# Fitting a minibinder to ferrous iron transport protein A

This site on bacterial ferrous iron transport protein A mixes two kinds of chemistry. Greasy methionine, leucine and phenylalanine side chains lie among positively charged lysines and arginines, so a binder has to cover nonpolar surface without stranding nearby polar groups away from water.

The target sequence: MGDGLRSGDGLRSLAVGERASVIGFKEGTKHYRQKLLAMGLTPGAEITVVRVAPLGDPVEIKVRGFSLSLRKDEADALKIERLAP

The starting binder, 92 residues long: SKSIKEIAEEVADTYKEVLPQRYKGNGGKATFEDFLAHAKEVTKYMAKYIKNGGEEEEEEEEEELSEETKEIIKIALELIKKIISDYLKKNQ

Backbone model:
Amino acid sequence: MGDGLRSGDGLRSLAVGERASVIGFKEGTKHYRQKLLAMGLTPGAEITVVRVAPLGDPVEIKVRGFSLSLRKDEADALKIERLAP
Amino acid sequence: SKSIKEIAEEVADTYKEVLPQRYKGNGGKATFEDFLAHAKEVTKYMAKYIKNGGEEEEEEEEEELSEETKEIIKIALELIKKIISDYLKKNQ
Repeated sequence: MGDGLRSGDGLRSLAVGERASVIGFKEGTKHYRQKLLAMGLTPGAEITVVRVAPLGDPVEIKVRGFSLSLRKDEADALKIERLAP
Repeated sequence: SKSIKEIAEEVADTYKEVLPQRYKGNGGKATFEDFLAHAKEVTKYMAKYIKNGGEEEEEEEEEELSEETKEIIKIALELIKKIISDYLKKNQ
């Protein structure tokens, strides 16, 4: 009964330097989807974690060749899949 | 419901909102062509999202985008070109 809440599903659980692919958006996050899409966080986009602040806010990532900083609620809206080393 | 023009304007307005963060994230070195290429990549997803009332994308388009979605993208990109141009002129 916990498959949908696995540890490490969120962007903020990634280590610096880890790569992931955007696979979609979590339920209940429609408010942020348009902005995240406009930033380049579209399905299939590869991201790399550059920095995670001590409290997990903000998270700095690199996507499509540029760095951007995501607030906690924006980072939490993403569904991601870790990419194998 | 929203017209093609209204959807295109909403797409363009959202892109305008994120431009400062993209510019900063590229170290202030991105060219017009860099921003336009990125806009072309993301506009189809934004257009579908707004057209569908914010609902999740479904797996149903195999061949190509609908004519309505293509028109939305075309209009949005024309607006975005001006937005990028104006932004770079102001911030260089």

Two binder helices meet the target. The first runs from the target's Gln34 past Met39 to a strand carrying Phe66, while the second reaches its Arg64, Thr42 and Arg33. Every structure and effect on binding below is a computational estimate, presumably a reasonable one, and none comes from an experiment.

## Around the target's Phe66

Q: Would a design with valine in place of His38 and alanine in place of Glu55 be preferred over the starting binder? His38, on the second helix, grazes the target's Ala38, Met39, Gly40 and Arg64. Glu55, in a loop, just reaches the target's Lys30 and Arg33.

A: No, neither is predicted to bind better, so the starting binder stays. Val38 only brushes the target's Arg64 and Phe66, and Ala55 has no lasting contact. Such light contacts probably leave little to lose.

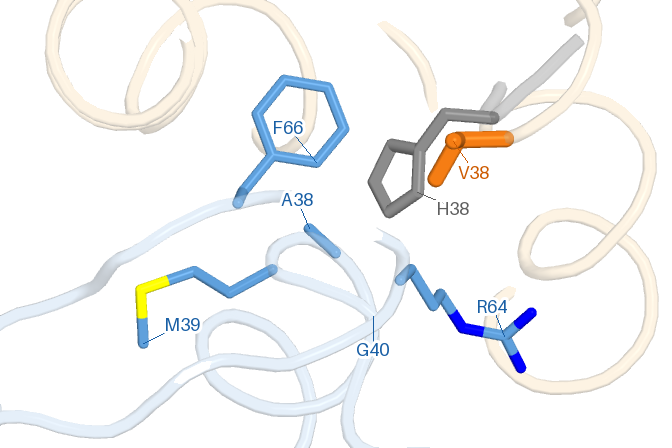
Valine in place of His38 near target Met39, Arg64 and Phe66, with the old side chain gray, the new one orange and target residues blue. Dashes in these pictures mark polar contacts in a single prediction; only those that persist from model to model count as bonds in the text.

Q: Would leucine in place of Arg22 be expected to raise or lower binding? This first-helix arginine rests against the target's Phe66.

A: Raise it, and by a large predicted margin, making this the best design so far. Leu22 still meets Phe66, and the binder's Asn26 and Ala30 now join it. Elsewhere, binder Thr14 gains a hydrogen bond to target Gln34, while Tyr45 and Met46 on the second helix lose some packing. Leucine plausibly suits the aromatic ring better, and it removes a positive charge facing an already positive site.

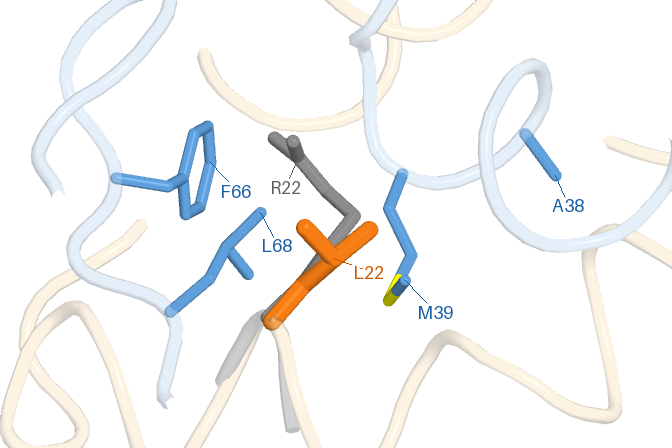
Leucine in place of Arg22, with target Ala38, Met39, Phe66 and Leu68.

Q: With Leu22 carried forward, should we worry about arginine in place of Glu17 and leucine in place of Phe35? Glu17, on the first helix, has no regular partner, while Phe35, on the second, leans on the target's Phe66.

A: No, predicted binding is about the same, and the pair is dropped. Arg17 finds no partner either. Leu35 keeps the Phe66 contact, although binder Ala30 loses its own, so an aromatic ring seems unnecessary at position 35.

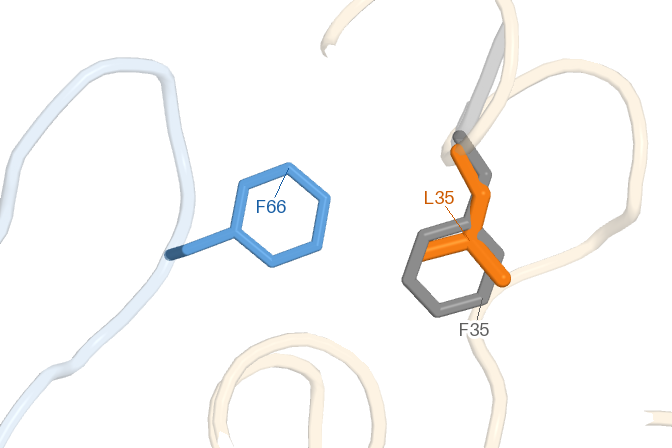
Leucine in place of Phe35, beside target Phe66.

## The acidic loop and the target's helix

Q: Does aspartate in place of Glu56 reduce predicted affinity? This loop glutamate skims the target's Gly24, Phe25 and Arg33.

A: No, computed affinity stays about level, and the substitution is set aside. Asp56 forms a salt bridge with Arg33, but water may compete well enough for both charges to cancel the benefit.

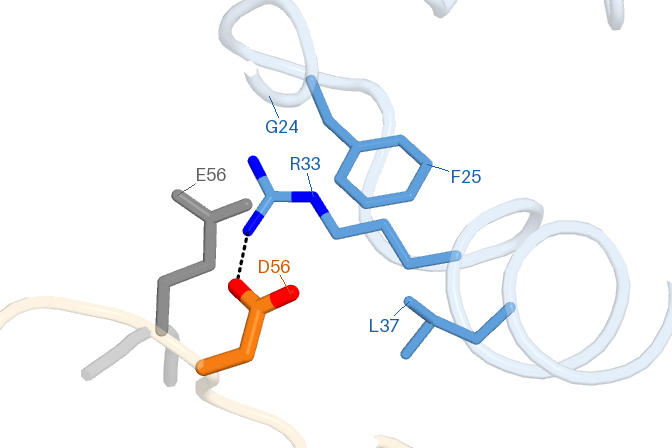
Aspartate in place of Glu56, with target Gly24, Phe25 and Arg33.

Q: Would tryptophan in place of Val18 be preferred over the best design so far? This first-helix valine nestles against the target's Lys35, Ala38 and Met39.

A: No, the valine version is predicted to bind far better. Trp18 touches Lys35 and Met39 and hydrogen bonds to the Lys35 backbone, but loses target Ala38. The backbone hydrogen bond between binder Gly25 and target Ser67 also disappears. The large ring probably forces the binder to shift.

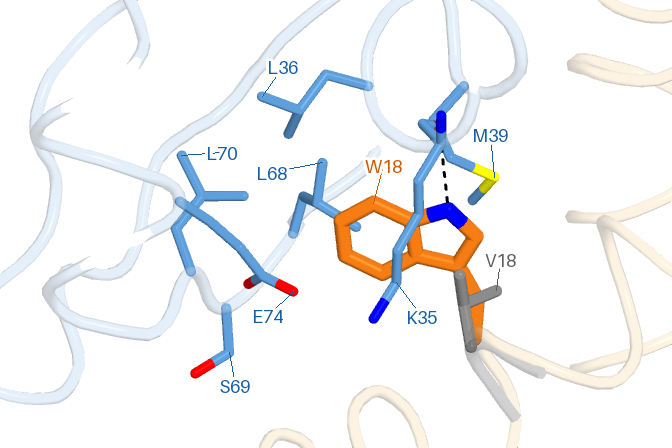
Tryptophan in place of Val18, with the old binder laid onto the new pose near target Lys35, Met39 and Leu68.

Q: Would tyrosine in place of His38, with lysine in place of Glu56, be expected to raise or lower binding? With Leu22 present, His38 hydrogen bonds to the target's Met39 backbone and lies against Met39, Arg64 and Phe66. Glu56 skims the target around Arg33.

A: Lower it, going by the prediction. Tyr38 keeps the histidine's contacts and adds target Gly40, while Lys56 has no stable contact. The contacts alone do not explain the predicted drop. Crowding by tyrosine and repulsion between lysine and Arg33 are both possible.

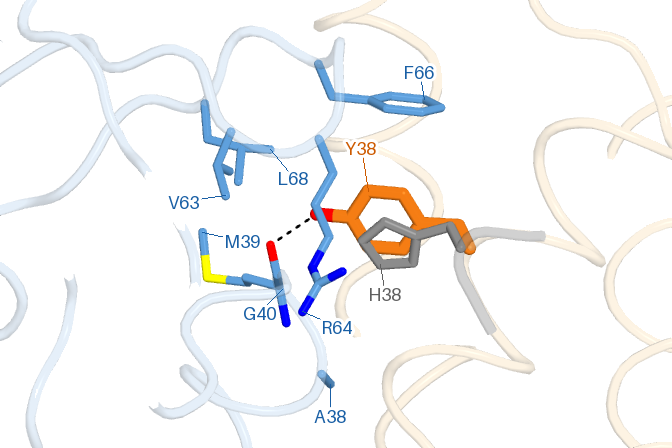
Tyrosine in place of His38, with target Met39, Gly40, Arg64 and Phe66.

Q: Might glycine in place of Asp34, with aspartate in place of Glu56, wreck predicted binding? Asp34, on the second helix, only grazes the target's Phe66, much as Glu56 grazes its Arg33.

A: No, the pair seems to leave modelled binding alone and is not kept. Gly34 still grazes Phe66, Asp56 again pairs with Arg33, and binder Gly25 loses its bond to target Ser67. These changes may be minor or may offset each other.

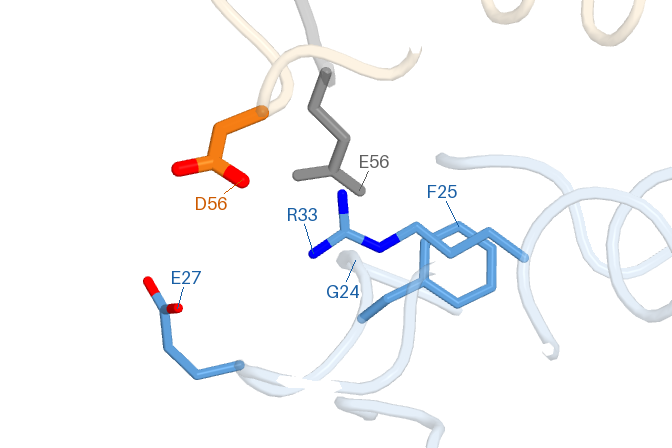
Aspartate in place of Glu56, with target Phe25, Glu27 and Arg33.

## Polar contacts at the target's Gln34 and Arg64

Q: Does methionine in place of Glu10 reduce computed affinity? This first-helix glutamate just reaches the target's Gln34.

A: No, predicted affinity is essentially unchanged, so Glu10 stays. Met10 makes no lasting contact, though binder Tyr45 regains target Leu37. The position is probably too peripheral for a greasy side chain to become buried.

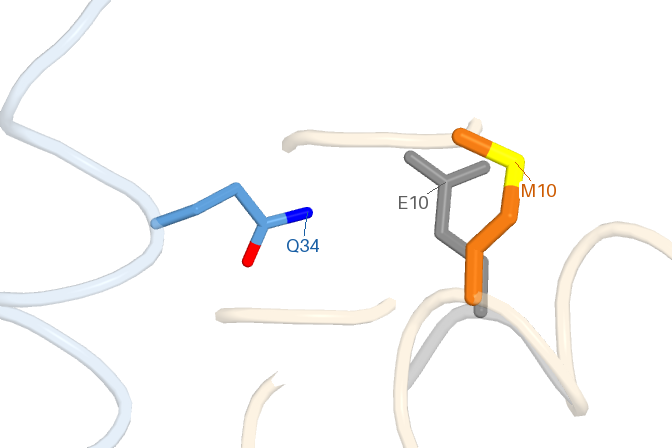
Methionine in place of Glu10, near target Gln34.

Q: Would phenylalanine in place of Tyr49, with glycine in place of Glu56, be preferred? Tyr49, on the second helix, hydrogen bonds to the target's Lys30 backbone and covers its Arg33, Gln34 and Leu37. Glu56 makes only glancing contacts nearby.

A: No, neither version is expected to bind better, and nothing is carried forward. Phe49 loses the hydrogen bond but lies against all four residues, and Gly56 has no steady partner. The tyrosine hydroxyl appears dispensable.

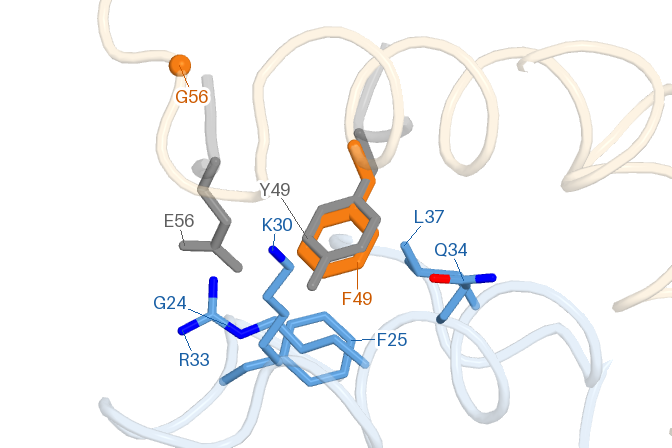
Phenylalanine in place of Tyr49 and glycine in place of Glu56, with target Lys30, Arg33, Gln34 and Leu37.

Q: Would aspartate in place of Glu10 and glutamine in place of Glu41 be expected to raise or lower binding? Glu10 brushes target Gln34, and Glu41, on the second helix, forms a salt bridge with target Arg64.

A: Neither, according to the prediction, so both glutamates stay. Asp10 falls out of contact, and target Gln34 loses its bond to binder Thr14 while gaining contact with Met46. Gln41 still lies against Arg64 and hydrogen bonds to it, which may stand in for the charge pair.

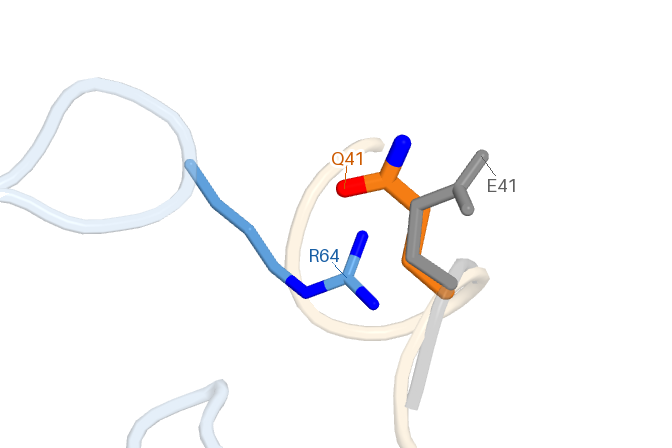
Glutamine in place of Glu41, beside target Arg64.

Q: Is arginine in place of Tyr15 cause for worry? This first-helix tyrosine has only faint contact with the target's Ala38.

A: No, computed binding holds about steady, and Tyr15 stays. Arg15 presses against that alanine and hydrogen bonds to its backbone, but the cost of ordering a long, charged side chain may absorb the gain.

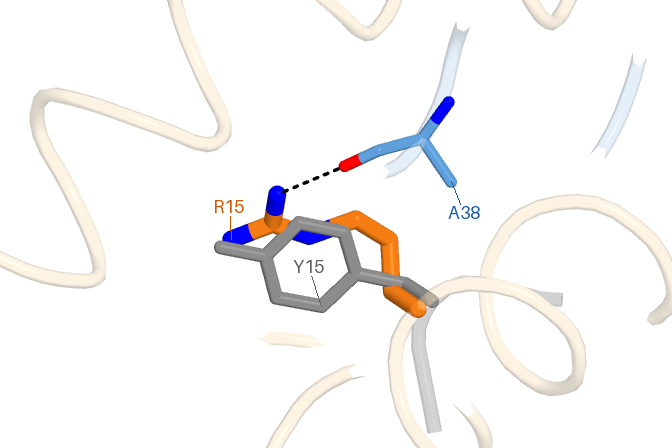
Arginine in place of Tyr15, beside target Ala38.

Q: Does glutamine in place of Glu10, with aspartate in place of Glu55, reduce modelled affinity? Glu10 brushes target Gln34, and in the best design so far Glu55 forms a salt bridge with target Lys30.

A: No, expected affinity is about the same, and the pair is dropped. Gln10 hydrogen bonds to Gln34, while Asp55 gives up the bridge and merely grazes target Arg33. This looks like an exchange of modest polar contacts.

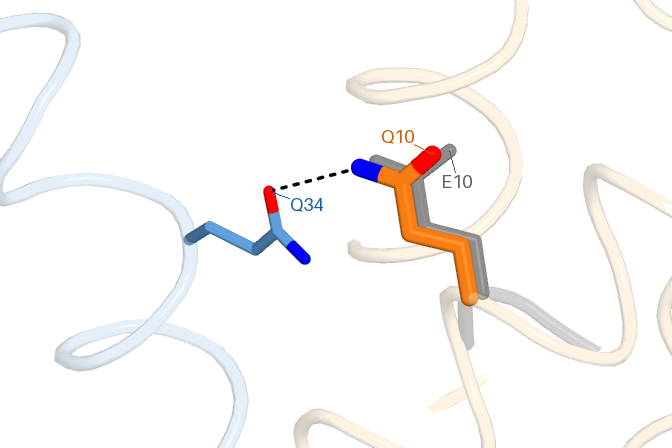
Glutamine in place of Glu10, beside target Gln34.

## Facing the target's Thr42

Q: Would leucine in place of Val42 be preferred for engaging the target? This second-helix valine sits against the target's Thr42.

A: No, the best design so far is predicted to bind far better. Leu42 meets target Ala38 instead of Thr42. Both side chains are hydrophobic, so the likely problem is leucine's extra length and different branching.

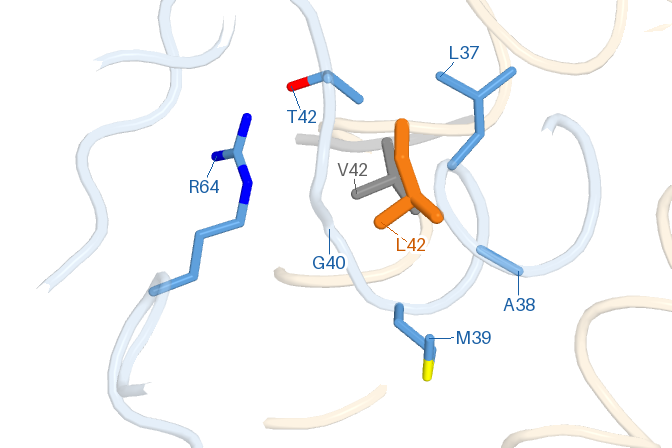
Leucine in place of Val42, with target Leu37, Ala38, Gly40 and Thr42.

Q: Would aspartate in place of Glu10 and tryptophan in place of Val42 be expected to raise or lower binding? Glu10 lightly touches target Gln34, and Val42 rests on target Thr42.

A: Lower it, and sharply in the prediction. The binder cannot be placed with confidence, so its new contacts are unknown. Because Asp10 is tolerated in an earlier design and Leu42 is not, tryptophan's bulk is the likelier cause.

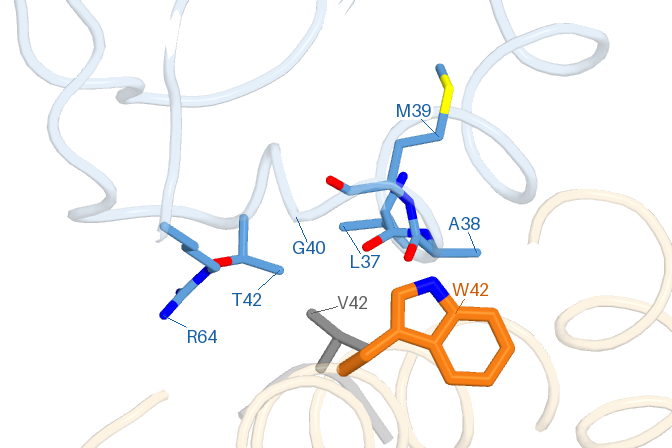
Tryptophan in place of Val42, with the variant laid onto the earlier design's pose near target Ala38, Gly40 and Thr42.

## The binder's loops and the target's strand

Q: Should we worry about lysine in place of Ala30 together with aspartate in place of Glu56? Ala30, in the loop between the helices, touches target Phe66, and Glu56 skims target Gly24, Phe25 and Arg33.

A: No, binding is predicted to improve, and this becomes the best design so far. The binder's Lys30 keeps Phe66 and hydrogen bonds to the target's Gly65 backbone, while Asp56 lies against Arg33 in a salt bridge. Binder Asn26 takes over from Gly25 in bonding to the target's Ser67 backbone. Since Asp56 alone makes little difference, the gain probably comes from the lysine or the combination.

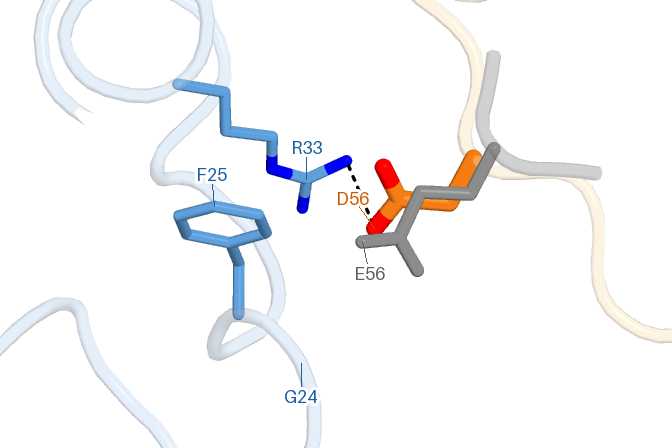
Aspartate in place of Glu56, with target Gly24, Phe25 and Arg33.

Q: With both carried forward, does glutamate in place of Phe35, plus aspartate in place of Glu55, reduce computed affinity? Phe35 leans on target Phe66, and Glu55 pairs with target Lys30.

A: Yes, predicted affinity falls. Asp55 keeps the salt bridge, but Glu35 leaves Phe66, and the binder's Asn26 and Lys30 lose their bonds to the target backbone. Gains elsewhere, including a bridge from binder Glu17 to target Lys35, do not compensate. Putting a charge beside Phe66 is the likelier cause, though it is not tested alone.

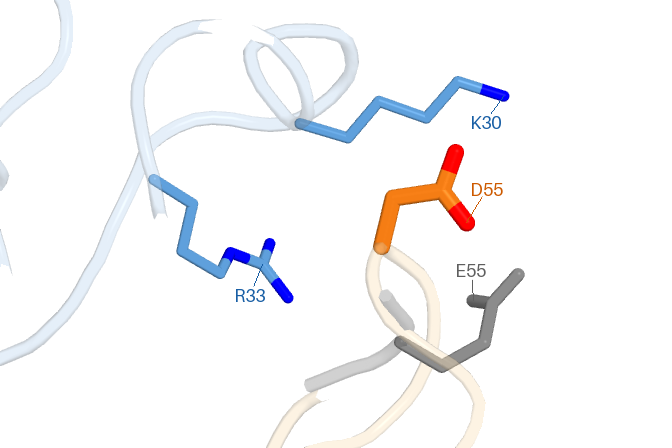
Aspartate in place of Glu55, with target Lys30 and Arg33.

Q: Would arginine in place of Glu55 and glutamate in place of Asp56 be preferred? The two loop acids form salt bridges with the target's Lys30 and Arg33, respectively.

A: No, neither version has a clear computed advantage, so the loop stays as it is. Arg55 has no stable partner and Glu56 only skims the surface, while binder Glu10 gains a hydrogen bond to target Gln34. Losing both bridges so cheaply suggests they contribute little.

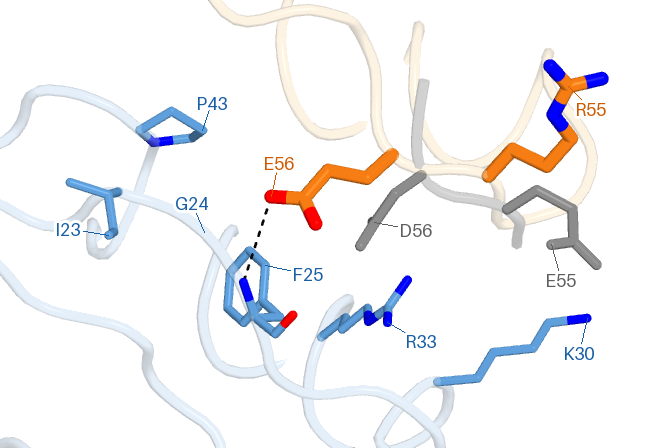
Arginine in place of Glu55 and glutamate in place of Asp56, with target Phe25, Lys30, Arg33 and Pro43.

## Around the target's Met39

Q: Would alanine in place of His38 be expected to raise or lower binding? The histidine hydrogen bonds to the target's Met39 backbone and contacts Met39, Arg64 and Phe66.

A: Lower it, the prediction says. The alanine keeps only Phe66, and binder Thr14 loses its bond to target Gln34. Histidine seems to supply useful packing and a polar anchor. Valine may be tolerated earlier because, before Leu22, the histidine is hardly engaged.

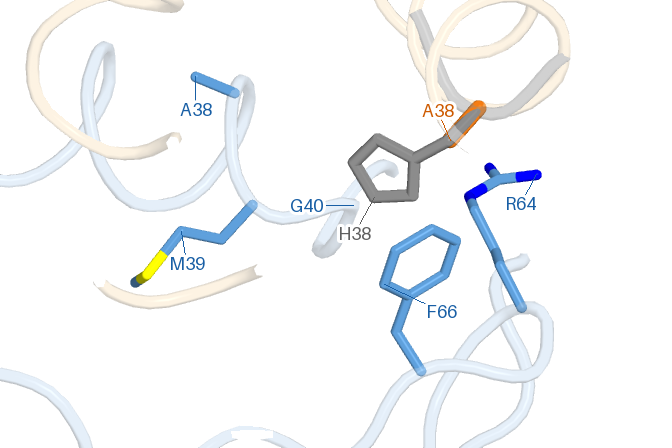
Alanine in place of His38, with target Met39, Gly40, Arg64 and Phe66.

Q: Might isoleucine in place of Val18 and histidine in place of Asn26 wreck predicted binding? Val18 touches target Lys35, Ala38 and Met39. Asn26, also on the first helix, contacts target Phe66 and Ser67 and bonds to the Ser67 backbone.

A: No, modelled binding is about the same, and neither is kept. Ile18 retains all three contacts, while His26 retains only Phe66. Isoleucine branches like valine, which may let it fit where tryptophan does not.

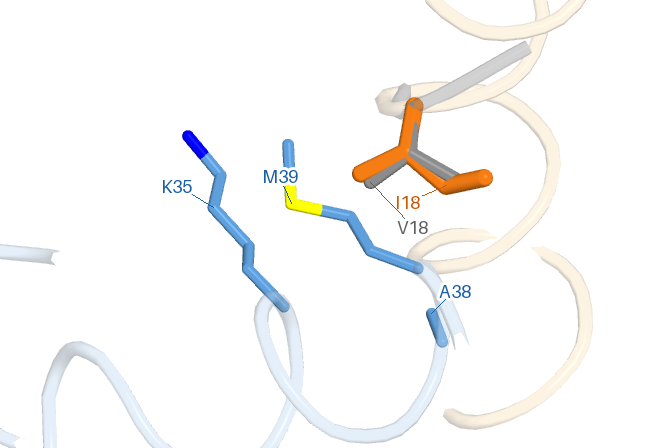
Isoleucine in place of Val18, with target Lys35, Ala38 and Met39.

## The whole interface

The best design overall has leucine in place of Arg22, lysine in place of Ala30 and aspartate in place of Glu56. It is predicted to bind far better than the start, with a confidently modelled interface.

Its sequence: SKSIKEIAEEVADTYKEVLPQLYKGNGGKKTFEDFLAHAKEVTKYMAKYIKNGGEDEEEEEEEELSEETKEIIKIALELIKKIISDYLKKNQ

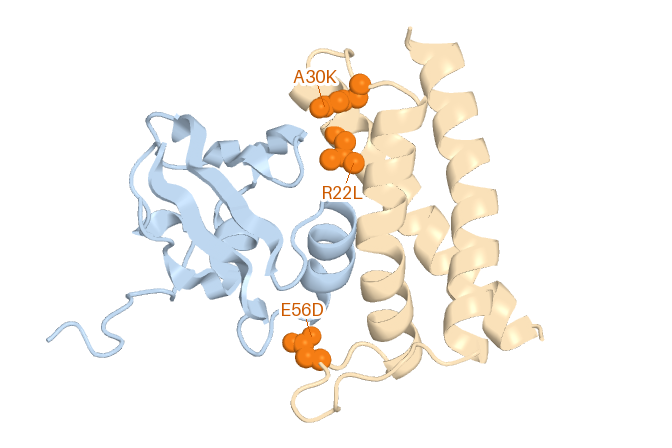
The final complex, with the target pale blue, the binder pale orange and side chains that differ from the start as orange spheres.

The predictions favor a largely nonpolar collar around the target's Phe66, with leucine at binder position 22 and phenylalanine or leucine at 35. They also favor side chains that combine packing with a bond to the target backbone, namely histidine at 38 and, at least alongside Asp56, lysine at 30. Compact hydrophobic residues suit the close contacts: valine or isoleucine at 18, and valine at 42.

Binder positions 10, 55 and 56 are more forgiving, and an extra salt bridge or hydrogen bond there does not by itself promise better predicted binding. The things to avoid are tryptophan at 18, larger side chains at 42, alanine at 38, and probably charge at 22 or 35, where the binder meets the target's Phe66.